Interviewer: The target is a DUF4116 domain-containing protein from Eubacteriales, possibly just one domain of it, and the design is a 77-residue minibinder.

Target: MPERPEVIKMRENAHDRQYVLENVSKEGGLLDYAGEEMKDDREIALAAVHNNPEALEYVSDRLKADREIVYDSVSEVGWTYCYAKENLLNDKELLMAGLKKTGQILYFASPEMRDDKEVVMLAATNKPIIIKFASGRLREDKEIGLSAMKSNKNCYEFLGPSLKQDEDILAIKNG

Starting design: ETEAEEDLEEMRRLIEEIRSIGSLNRETVRKAFKLQRRAKNILIRMAEEEGDPEAVEKAKKLFEEFLEAFEELWESN

Here is the predicted structure of the unmutated complex.
């Protein structure tokens, strides 16, 4: 397949800072084809991510650890949380912003966040089946379990053993 | 026509790719989300640009099949 003209031109101008900045501001995904030094340029990375939150994939490893850049991406497209570096995975505000968009990102969360009731409740509200990735303690939490079951009965198999015997849970499962 | 058929075939390939994911880890979950975005973008493009309603309906059915496989991945693993 022939490459798009915009991709070809970015490759030809990959080391021209002004060109890269202007063009990733219009189409953030073009950052993929810019020079490595451009992917590590904070102003360029912000411009790319503001246009297209998925451009977070292409910023340098250093900038994937930059809270502002990652937050601006994740708050718009929750699953880009999967690109965040380890220093950000215990950041509750960042995780909560992403969970509003994509409950499944609980999968990437730290053990401490998977054991945080506020975090897990938000994730399960967005996507009830994600409770399977919560801590064992929270899979036994009745408030979380009832909320998940009222939304999606398929959650039953992911509940902790005591909740699977709970009369209120069983009433939803069987009703 | 040939563009619509290429899009439909790419949707079928995306379904095969998501079904080939055998277990969840950081890499495969990342891949799953990228596959979903590609599938969604194909559907959006066809819905906006394709003049053949039958091709668009086929794309919608394939996207539903993709979403079912995507959901099964999370429920099965």
């Amino acid at each position: 397949m022939p490459e798009r003209p915009e991709v070809i031109k970015m490759r030809e101008n990959a080391h021209d800072r002004q060109y890269v900045l202007e063009n990733v501001s219009k189409e953030g995904g073009l950052l993929d084809y810019a020079g490595e030094e451009m992917k590590d340029d904070r102003e360029i990375a912000l411009a790319a991510v503001h246009n297209n939150p998925e451009a977070l994939e292409y910023v340098s490893d250093r900038l994937k650890a930059d809270r502002e850049i990652v937050y601006d991406s994740v708050s718009e497209v929750g699953w880009t949380y999967c690109y965040a570096k380890e220093n950000l995975l215990n950041d509750k505000e960042l995780l909560m912003a992403g969970l509003k968009k994509t409950g499944q990102i609980l999968y990437f969360a730290s053990p401490e966040m998977r054991d945080d009731k506020e975090v897990v409740m938000l994730a399960a509200t967005n996507k009830p089946i994600i409770i399977k990735f919560a801590s064992g303690r929270l899979r036994e939490d009745k408030e979380i379990g009832l909320s998940a079951m009222k939304s999606n009965k398929n959650c039953y198999e992911f509940l902790g053993p005591s909740l699977k015997q709970d009369e209120d849970i069983l009433a939803i499962k069987n009703g | 026509e040939t563009e619509a058929e290429e899009d439909l075939e790419e949707m079928r390939r995306l379904i095969e790719e998501i079904r080939s994911i055998g277990s969840l880890n950081r890499e495969t979950v990342r891949k799953a989300f990228k596959l979903q975005r590609r599938a969604k973008n194909i559907l959006i493009r066809m819905a906006e640009e394709e003049g053949d309603p039958e091709a668009v309906e086929k794309a919608k059915k394939l996207f539903e099949e993709f979403l079912e496989a995507f959901e099964e991945l999370w429920e099965s693993n």

How does the binder sit?

Designer: Its second helix lies across the target's Glu54, Glu57, Trp79, Cys82 and Phe108, with the preceding loop against target Tyr107. Its third helix meets the target from Lys127 to Phe133. The structures, like every effect on binding, are computed rather than measured. Each variant is compared with the parent, the best design so far.

Interviewer: Take alanine in place of the binder's Leu24, asparagine in place of Arg30 and glycine in place of Phe70.

Designer: Leu24 rests on target Tyr107, Arg30 hydrogen-bonds to target Cys82's backbone, and Phe70 grazes target Gln104. Predicted affinity is far lower, with no reliable placement. Shortening all three may remove support, and glycine can destabilize a helix.

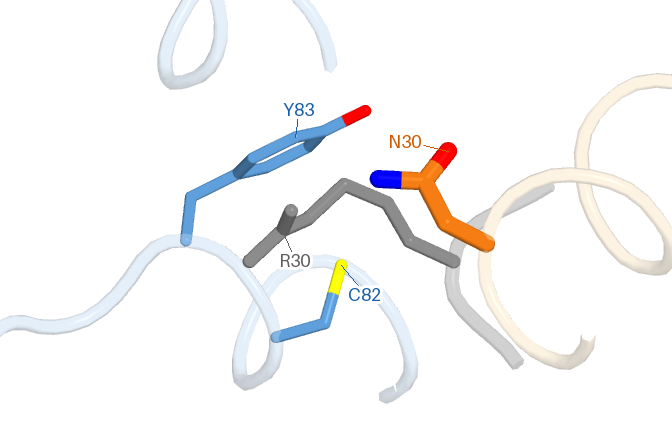
Asparagine in place of Arg30 near target Cys82 and Tyr83, with the old side chain gray, the new orange and target residues blue. Dashes in these pictures mark polar contacts in a single prediction; only those that persist from model to model count as bonds in the text.

Interviewer: What about valine in place of Phe33, glutamate in place of Arg37 and arginine in place of Trp74?

Designer: Phe33 touches the target's Trp79, Thr102 and Gln104, Arg37 pairs with its Glu54, and Trp74 covers its Gln104, Ile130 and Phe133. This is predicted to bind far worse and finds no convincing pose. Losing both aromatics probably hurts, as might putting an acid opposite target Glu54.

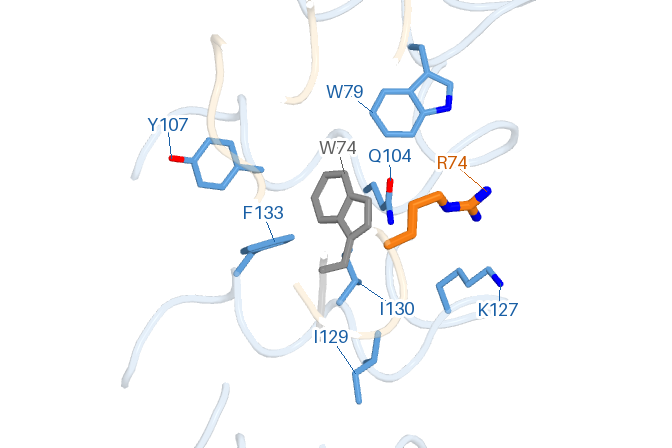
Arginine in place of Trp74, with target Gln104, Ile130 and Phe133.

Interviewer: Glutamine in place of Leu24, threonine in place of Asn25, tyrosine in place of Arg30?

Designer: Both loop residues make backbone hydrogen bonds with target Tyr107, while Arg30 holds target Cys82. The variant underperforms in silico. The loop bonds survive and Gln24 reaches target Lys132 and Phe133. Tyr30 leans on target Cys82 and Tyr83 without arginine's hydrogen bond, a possible cost.

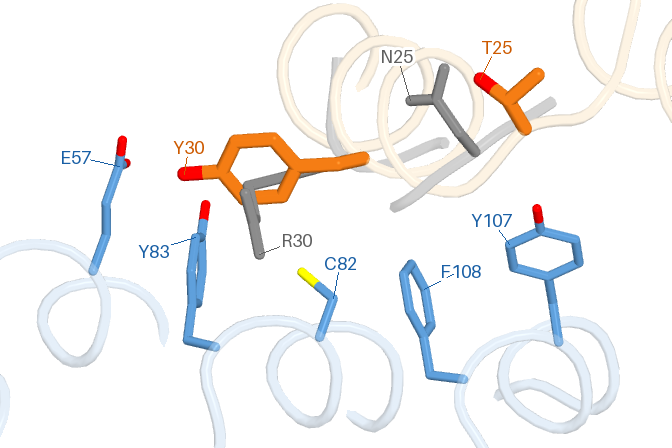
Tyrosine in place of Arg30 and threonine in place of Asn25, with target Cys82, Tyr83 and Tyr107.

Interviewer: Methionine in place of Leu24, tyrosine in place of Val29, leucine in place of Trp74?

Designer: Leu24 and Val29 share target Tyr107, Val29 also meets target Phe108, and Trp74 spans target Gln104, Ile130 and Phe133. This scores below the parent. Tyr29 adds a hydrogen bond to target Gln104, but Met24 only skims Tyr107 and Leu74 shifts to target Ile129. Leucine probably cannot replace the broad indole ring.

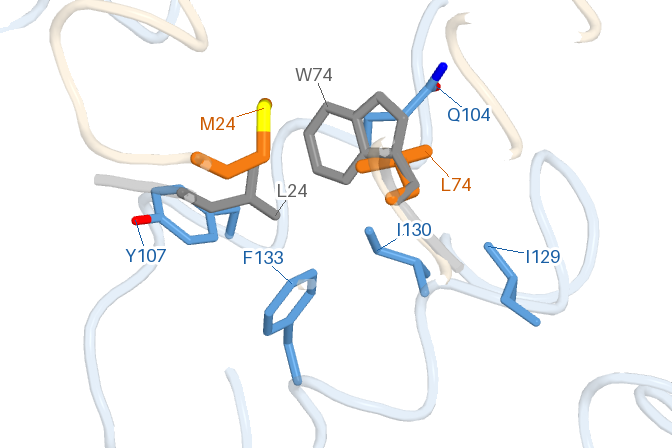
Leucine in place of Trp74 and methionine in place of Leu24, with target Tyr107, Ile129, Ile130 and Phe133.

Interviewer: Serine in place of Val29, glutamine in place of Glu71, tyrosine in place of Asn77?

Designer: Val29 sits against the target's Tyr107 and Phe108, Glu71 forms a salt bridge with its Lys127, and Asn77 brushes its Lys132. The variant comes out far behind in the prediction, without a dependable pose. A hydroxyl on that nonpolar patch and the missing charge are both suspects.

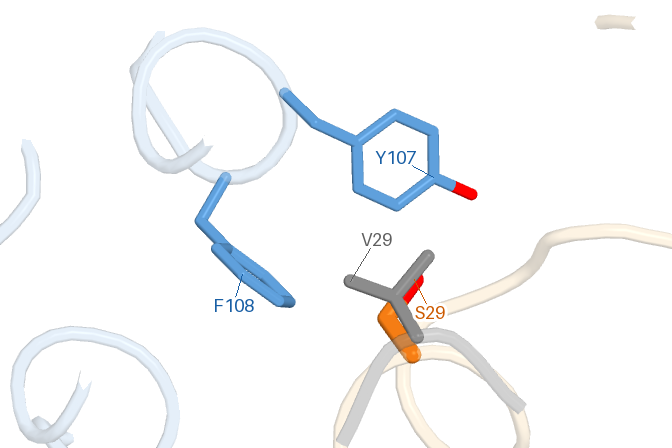
Serine in place of Val29, beside target Tyr107 and Phe108.

Interviewer: Glutamine in place of both Glu6 and Leu24, with proline in place of Lys34?

Designer: Glu6 hardly reaches target Met1, Leu24 lies on target Tyr107, and Lys34 pairs with target Glu57 beside Trp79. Predicted affinity is lower. Gln6 meets Met1, Gln24 turns to target Lys132 and Phe133, and binder Trp74 leaves target Ile130 and Phe133. Proline forfeits the salt bridge and may distort the helix.

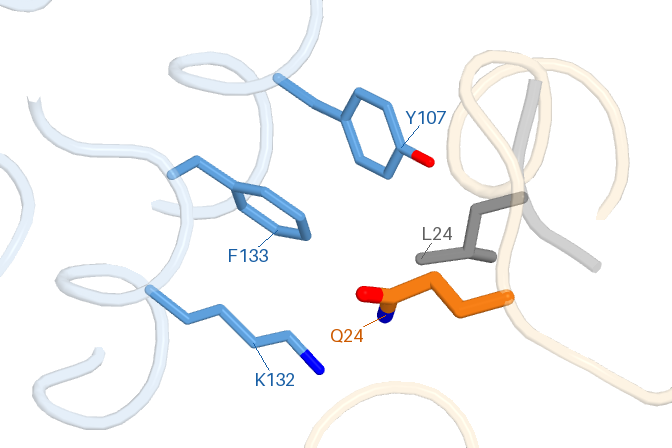
Glutamine in place of Leu24, with target Tyr107, Lys132 and Phe133.

Interviewer: Proline in place of Arg26, alanine in place of Val29, aspartate in place of Asn41?

Designer: Arg26 and Val29 flank target Phe108, while Asn41 has no lasting partner. Predicted binding is essentially unchanged, so the parent stays. Pro26 makes only faint contact, but Ala29 still touches target Tyr107 and Phe108, suggesting a methyl group suffices there.

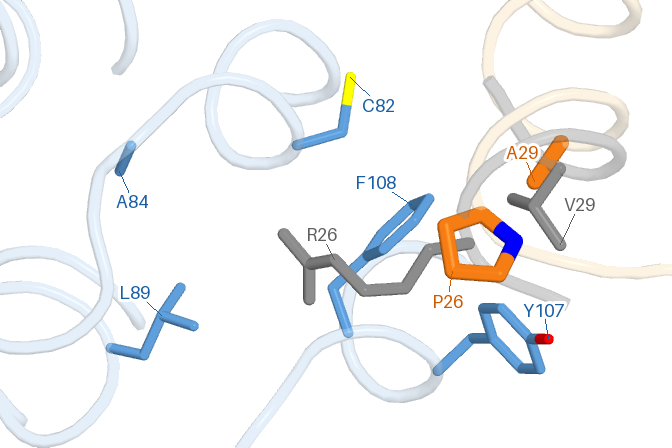
Proline in place of Arg26 and alanine in place of Val29, near target Tyr107 and Phe108.

Interviewer: Isoleucine in place of Leu24, alanine in place of Val29, glutamine in place of Arg37?

Designer: The first two touch target Tyr107, and Arg37 has its salt bridge to target Glu54. This outperforms the parent in silico, and all three swaps carry forward. Ile24 stays on Tyr107 and Ala29 on target Phe108, which binder Phe33 now reaches. Gln37 lies against Glu54 and hydrogen-bonds to target Trp79. Shorter side chains may let the helix settle closer, though no swap can be credited alone.

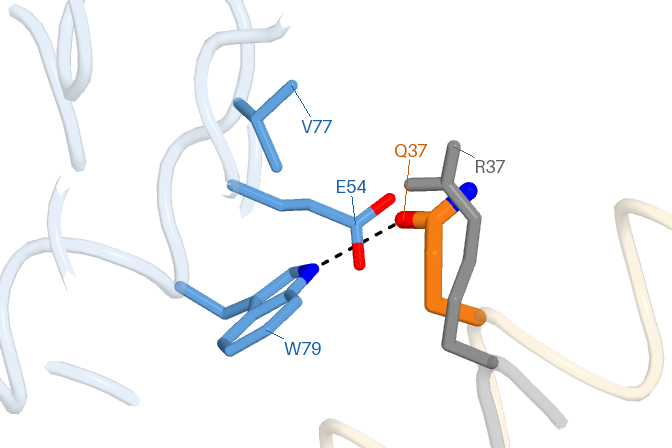
Glutamine in place of Arg37, with target Glu54, Val77 and Trp79.

Interviewer: Asparagine in place of Arg30, leucine in place of Glu75, glutamine in place of Asn77?

Designer: Arg30 bonds to the target's Cys82, Glu75 lies against its Ile129, and Asn77 is marginal. The variant is predicted to bind worse. Leu75 adds target Phe158, and Gln77 meets target Tyr107 and Phe133. But Asn30 moves to target Tyr83 and binder Gln37 loses its hydrogen bond, so losses along the second helix may outweigh those gains.

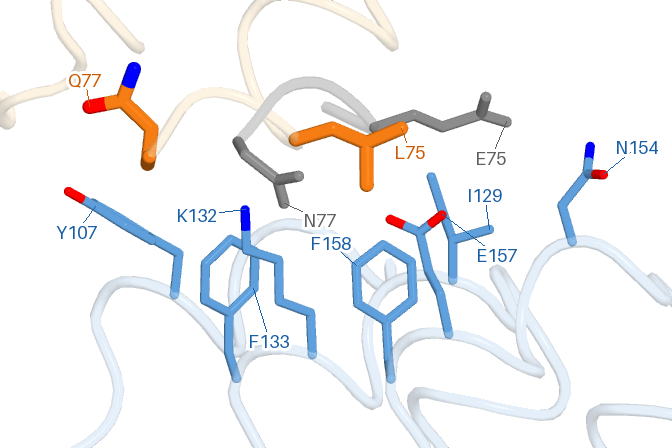
Leucine in place of Glu75 and glutamine in place of Asn77, with target Tyr107, Ile129, Phe133 and Phe158.

Interviewer: Tyrosine in place of Lys34, arginine in place of Asn41, serine in place of Trp74?

Designer: Lys34 pairs with the target's Glu57, Asn41 skims its Glu54, and Trp74 now also reaches its Tyr107. This scores far below the parent, and its placement is uncertain. Giving up a salt bridge and a large aromatic together is the likely cause.

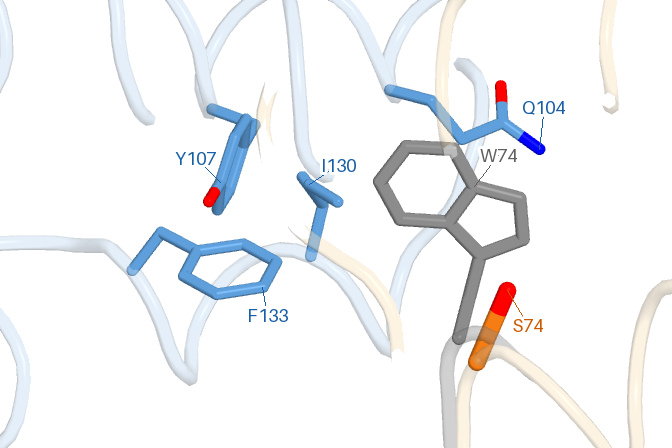
Serine in place of Trp74, laid onto the parent's pose, with target Gln104, Tyr107, Ile130 and Phe133.

Interviewer: Tyrosine in place of Ile24, leucine in place of Ala29, arginine in place of Lys34?

Designer: These touch the target's Tyr107, Phe108 and Glu57 respectively. Predicted affinity is much lower. Arg34 keeps the salt bridge, but Tyr24 moves to target Phe133, Leu29 moves to Tyr107, and binder Gln37 loses target Trp79. The extra bulk may push the helix out of position.

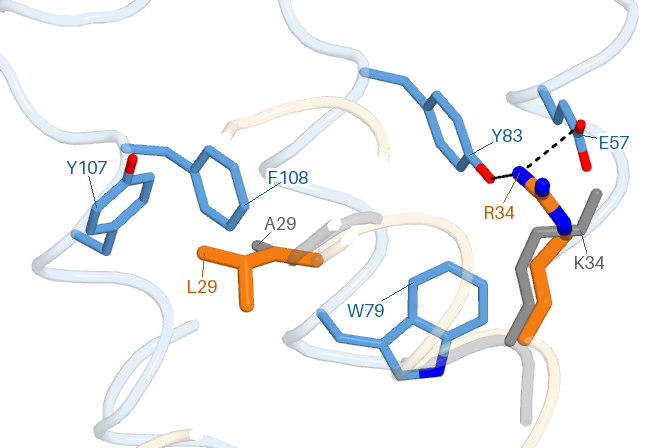
Arginine in place of Lys34 and leucine in place of Ala29, with target Glu57, Trp79, Tyr107 and Phe108.

Interviewer: Glutamine in place of Arg26, isoleucine in place of Lys34, phenylalanine in place of Glu75?

Designer: Arg26 rests on the target's Phe108, Lys34 bridges to its Glu57, and Glu75 meets its Ile129. The variant underperforms heavily in silico. Gln26 keeps only a light touch, Phe75 stays on Ile129, and Ile34 contacts target Trp79 but cannot pair with Glu57. That lost charge may contribute.

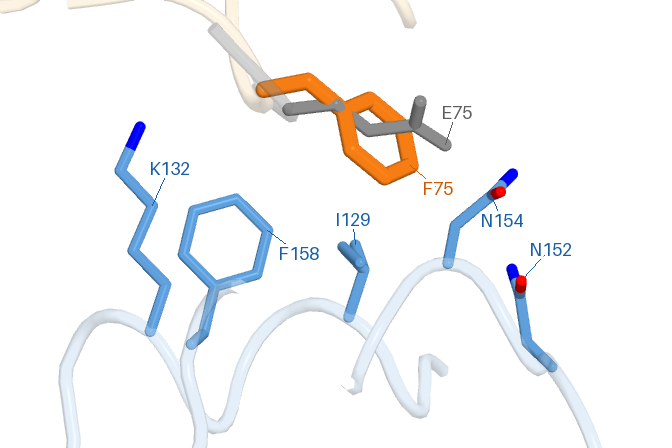
Phenylalanine in place of Glu75, with target Ile129, Asn154 and Phe158.

Interviewer: Methionine in place of Glu1, glutamate in place of Lys58, tyrosine in place of Phe70?

Designer: Only Phe70 touches the target, faintly, at Gln104. This comes out ahead in the prediction and becomes the parent, with all three swaps kept. The new residues engage no more than the old, so their contacts don't explain the gain. Binder Phe33 does add target Cys82 and Ile105, perhaps through a small shift.

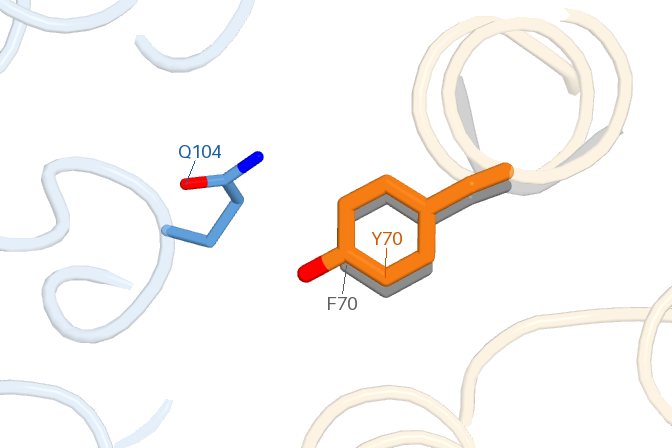
Tyrosine in place of Phe70, beside target Gln104.

Interviewer: Lysine in place of Arg26, asparagine in place of Arg30, isoleucine in place of Phe33?

Designer: All three touch target Phe108, Arg30 bonds to target Cys82, and Phe33 nestles between target Trp79 and Ile105. The variant is predicted to bind much worse, with no trustworthy pose. Isoleucine probably underfills that space, and asparagine lacks arginine's reach.

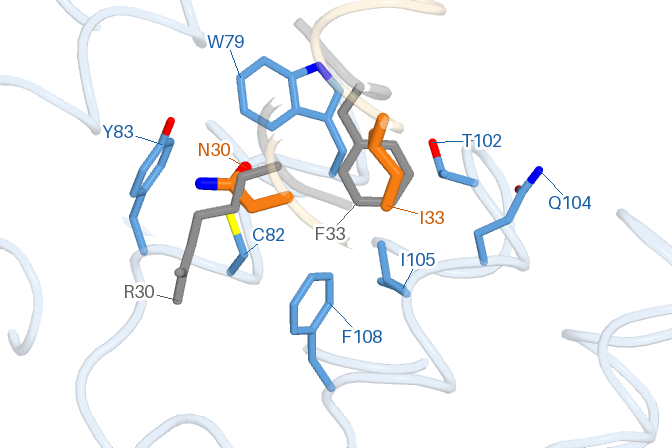
Isoleucine in place of Phe33 and asparagine in place of Arg30, with target Trp79, Cys82, Ile105 and Phe108.

Interviewer: Valine in place of Arg26, glutamine in place of Glu71, serine in place of Asn77?

Designer: Arg26 leans on the target's Phe108, Glu71 pairs with its Lys127, and Asn77 has only glancing contacts. This scores below the parent. All three replacements touch the target weakly. Since an earlier variant loosens position 26 without a predicted penalty, the broken salt bridge is the likelier cause.

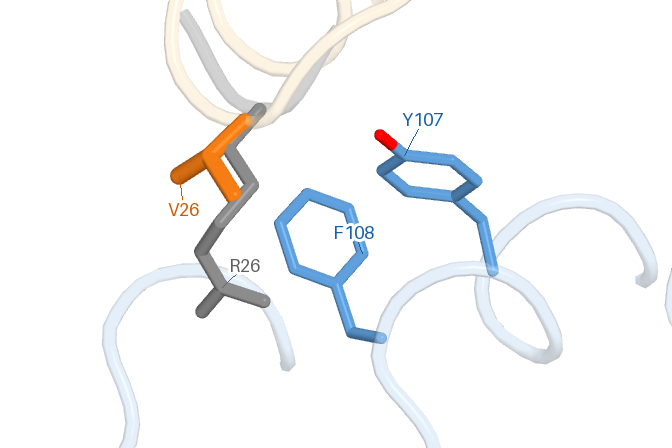
Valine in place of Arg26, near target Tyr107 and Phe108.

Interviewer: Tyrosine in place of Glu6, phenylalanine in place of Ile21, isoleucine in place of Ala39?

Designer: None has a consistent target contact. Predicted affinity is about level, and the parent stays. Tyr6 reaches target Met1 while the others remain uninvolved, probably too far from the main interface to matter.

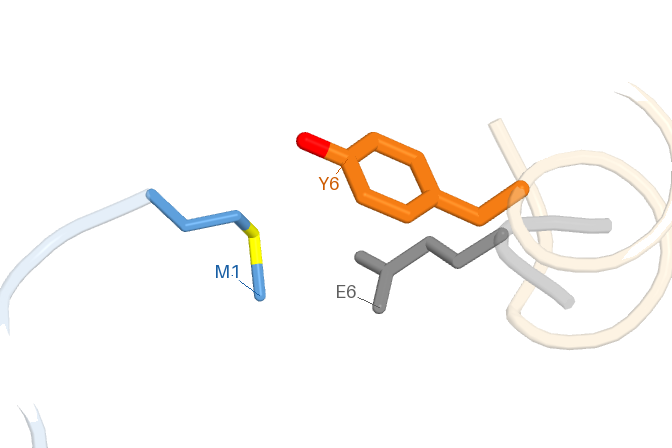
Tyrosine in place of Glu6, beside target Met1.

Interviewer: Which design is best overall?

Designer: The one carrying Met1, Ile24, Ala29, Gln37, Glu58 and Tyr70. It is predicted to bind far better than the start, with a confidently modelled interface.

Final design: MTEAEEDLEEMRRLIEEIRSIGSINRETARKAFKLQQRAKNILIRMAEEEGDPEAVEEAKKLFEEFLEAYEELWESN

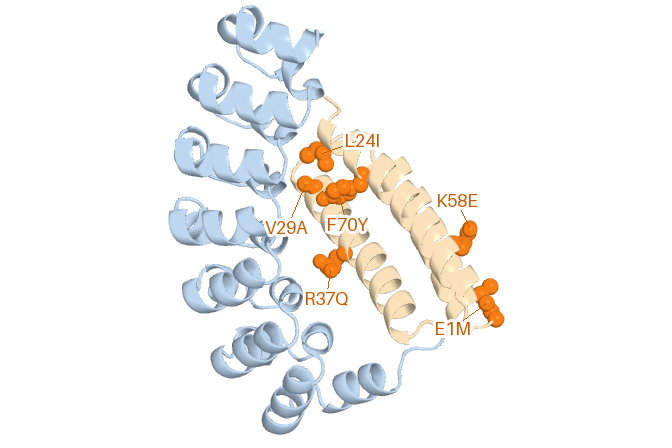
The whole final complex, target pale blue and binder pale orange, with side chains that differ from the start as orange spheres.

Interviewer: What does this target want from a binder?

Designer: Swaps come in groups, so each preference is an inference. The predictions favor two large aromatics: Phe33 among the target's Trp79, Ile105 and Phe108, and Trp74 against its Ile130 and Phe133. They favor an aliphatic residue at 24 for target Tyr107 and a small nonpolar one at 29 for target Phe108. Around these, they favor Arg30 reaching the backbone of target Cys82, Gln37 bonding to target Trp79, and salt bridges from Lys34 to target Glu57 and Glu71 to target Lys127. They argue against replacing either aromatic, neutralizing those charges, and putting bulky or polar side chains at 29.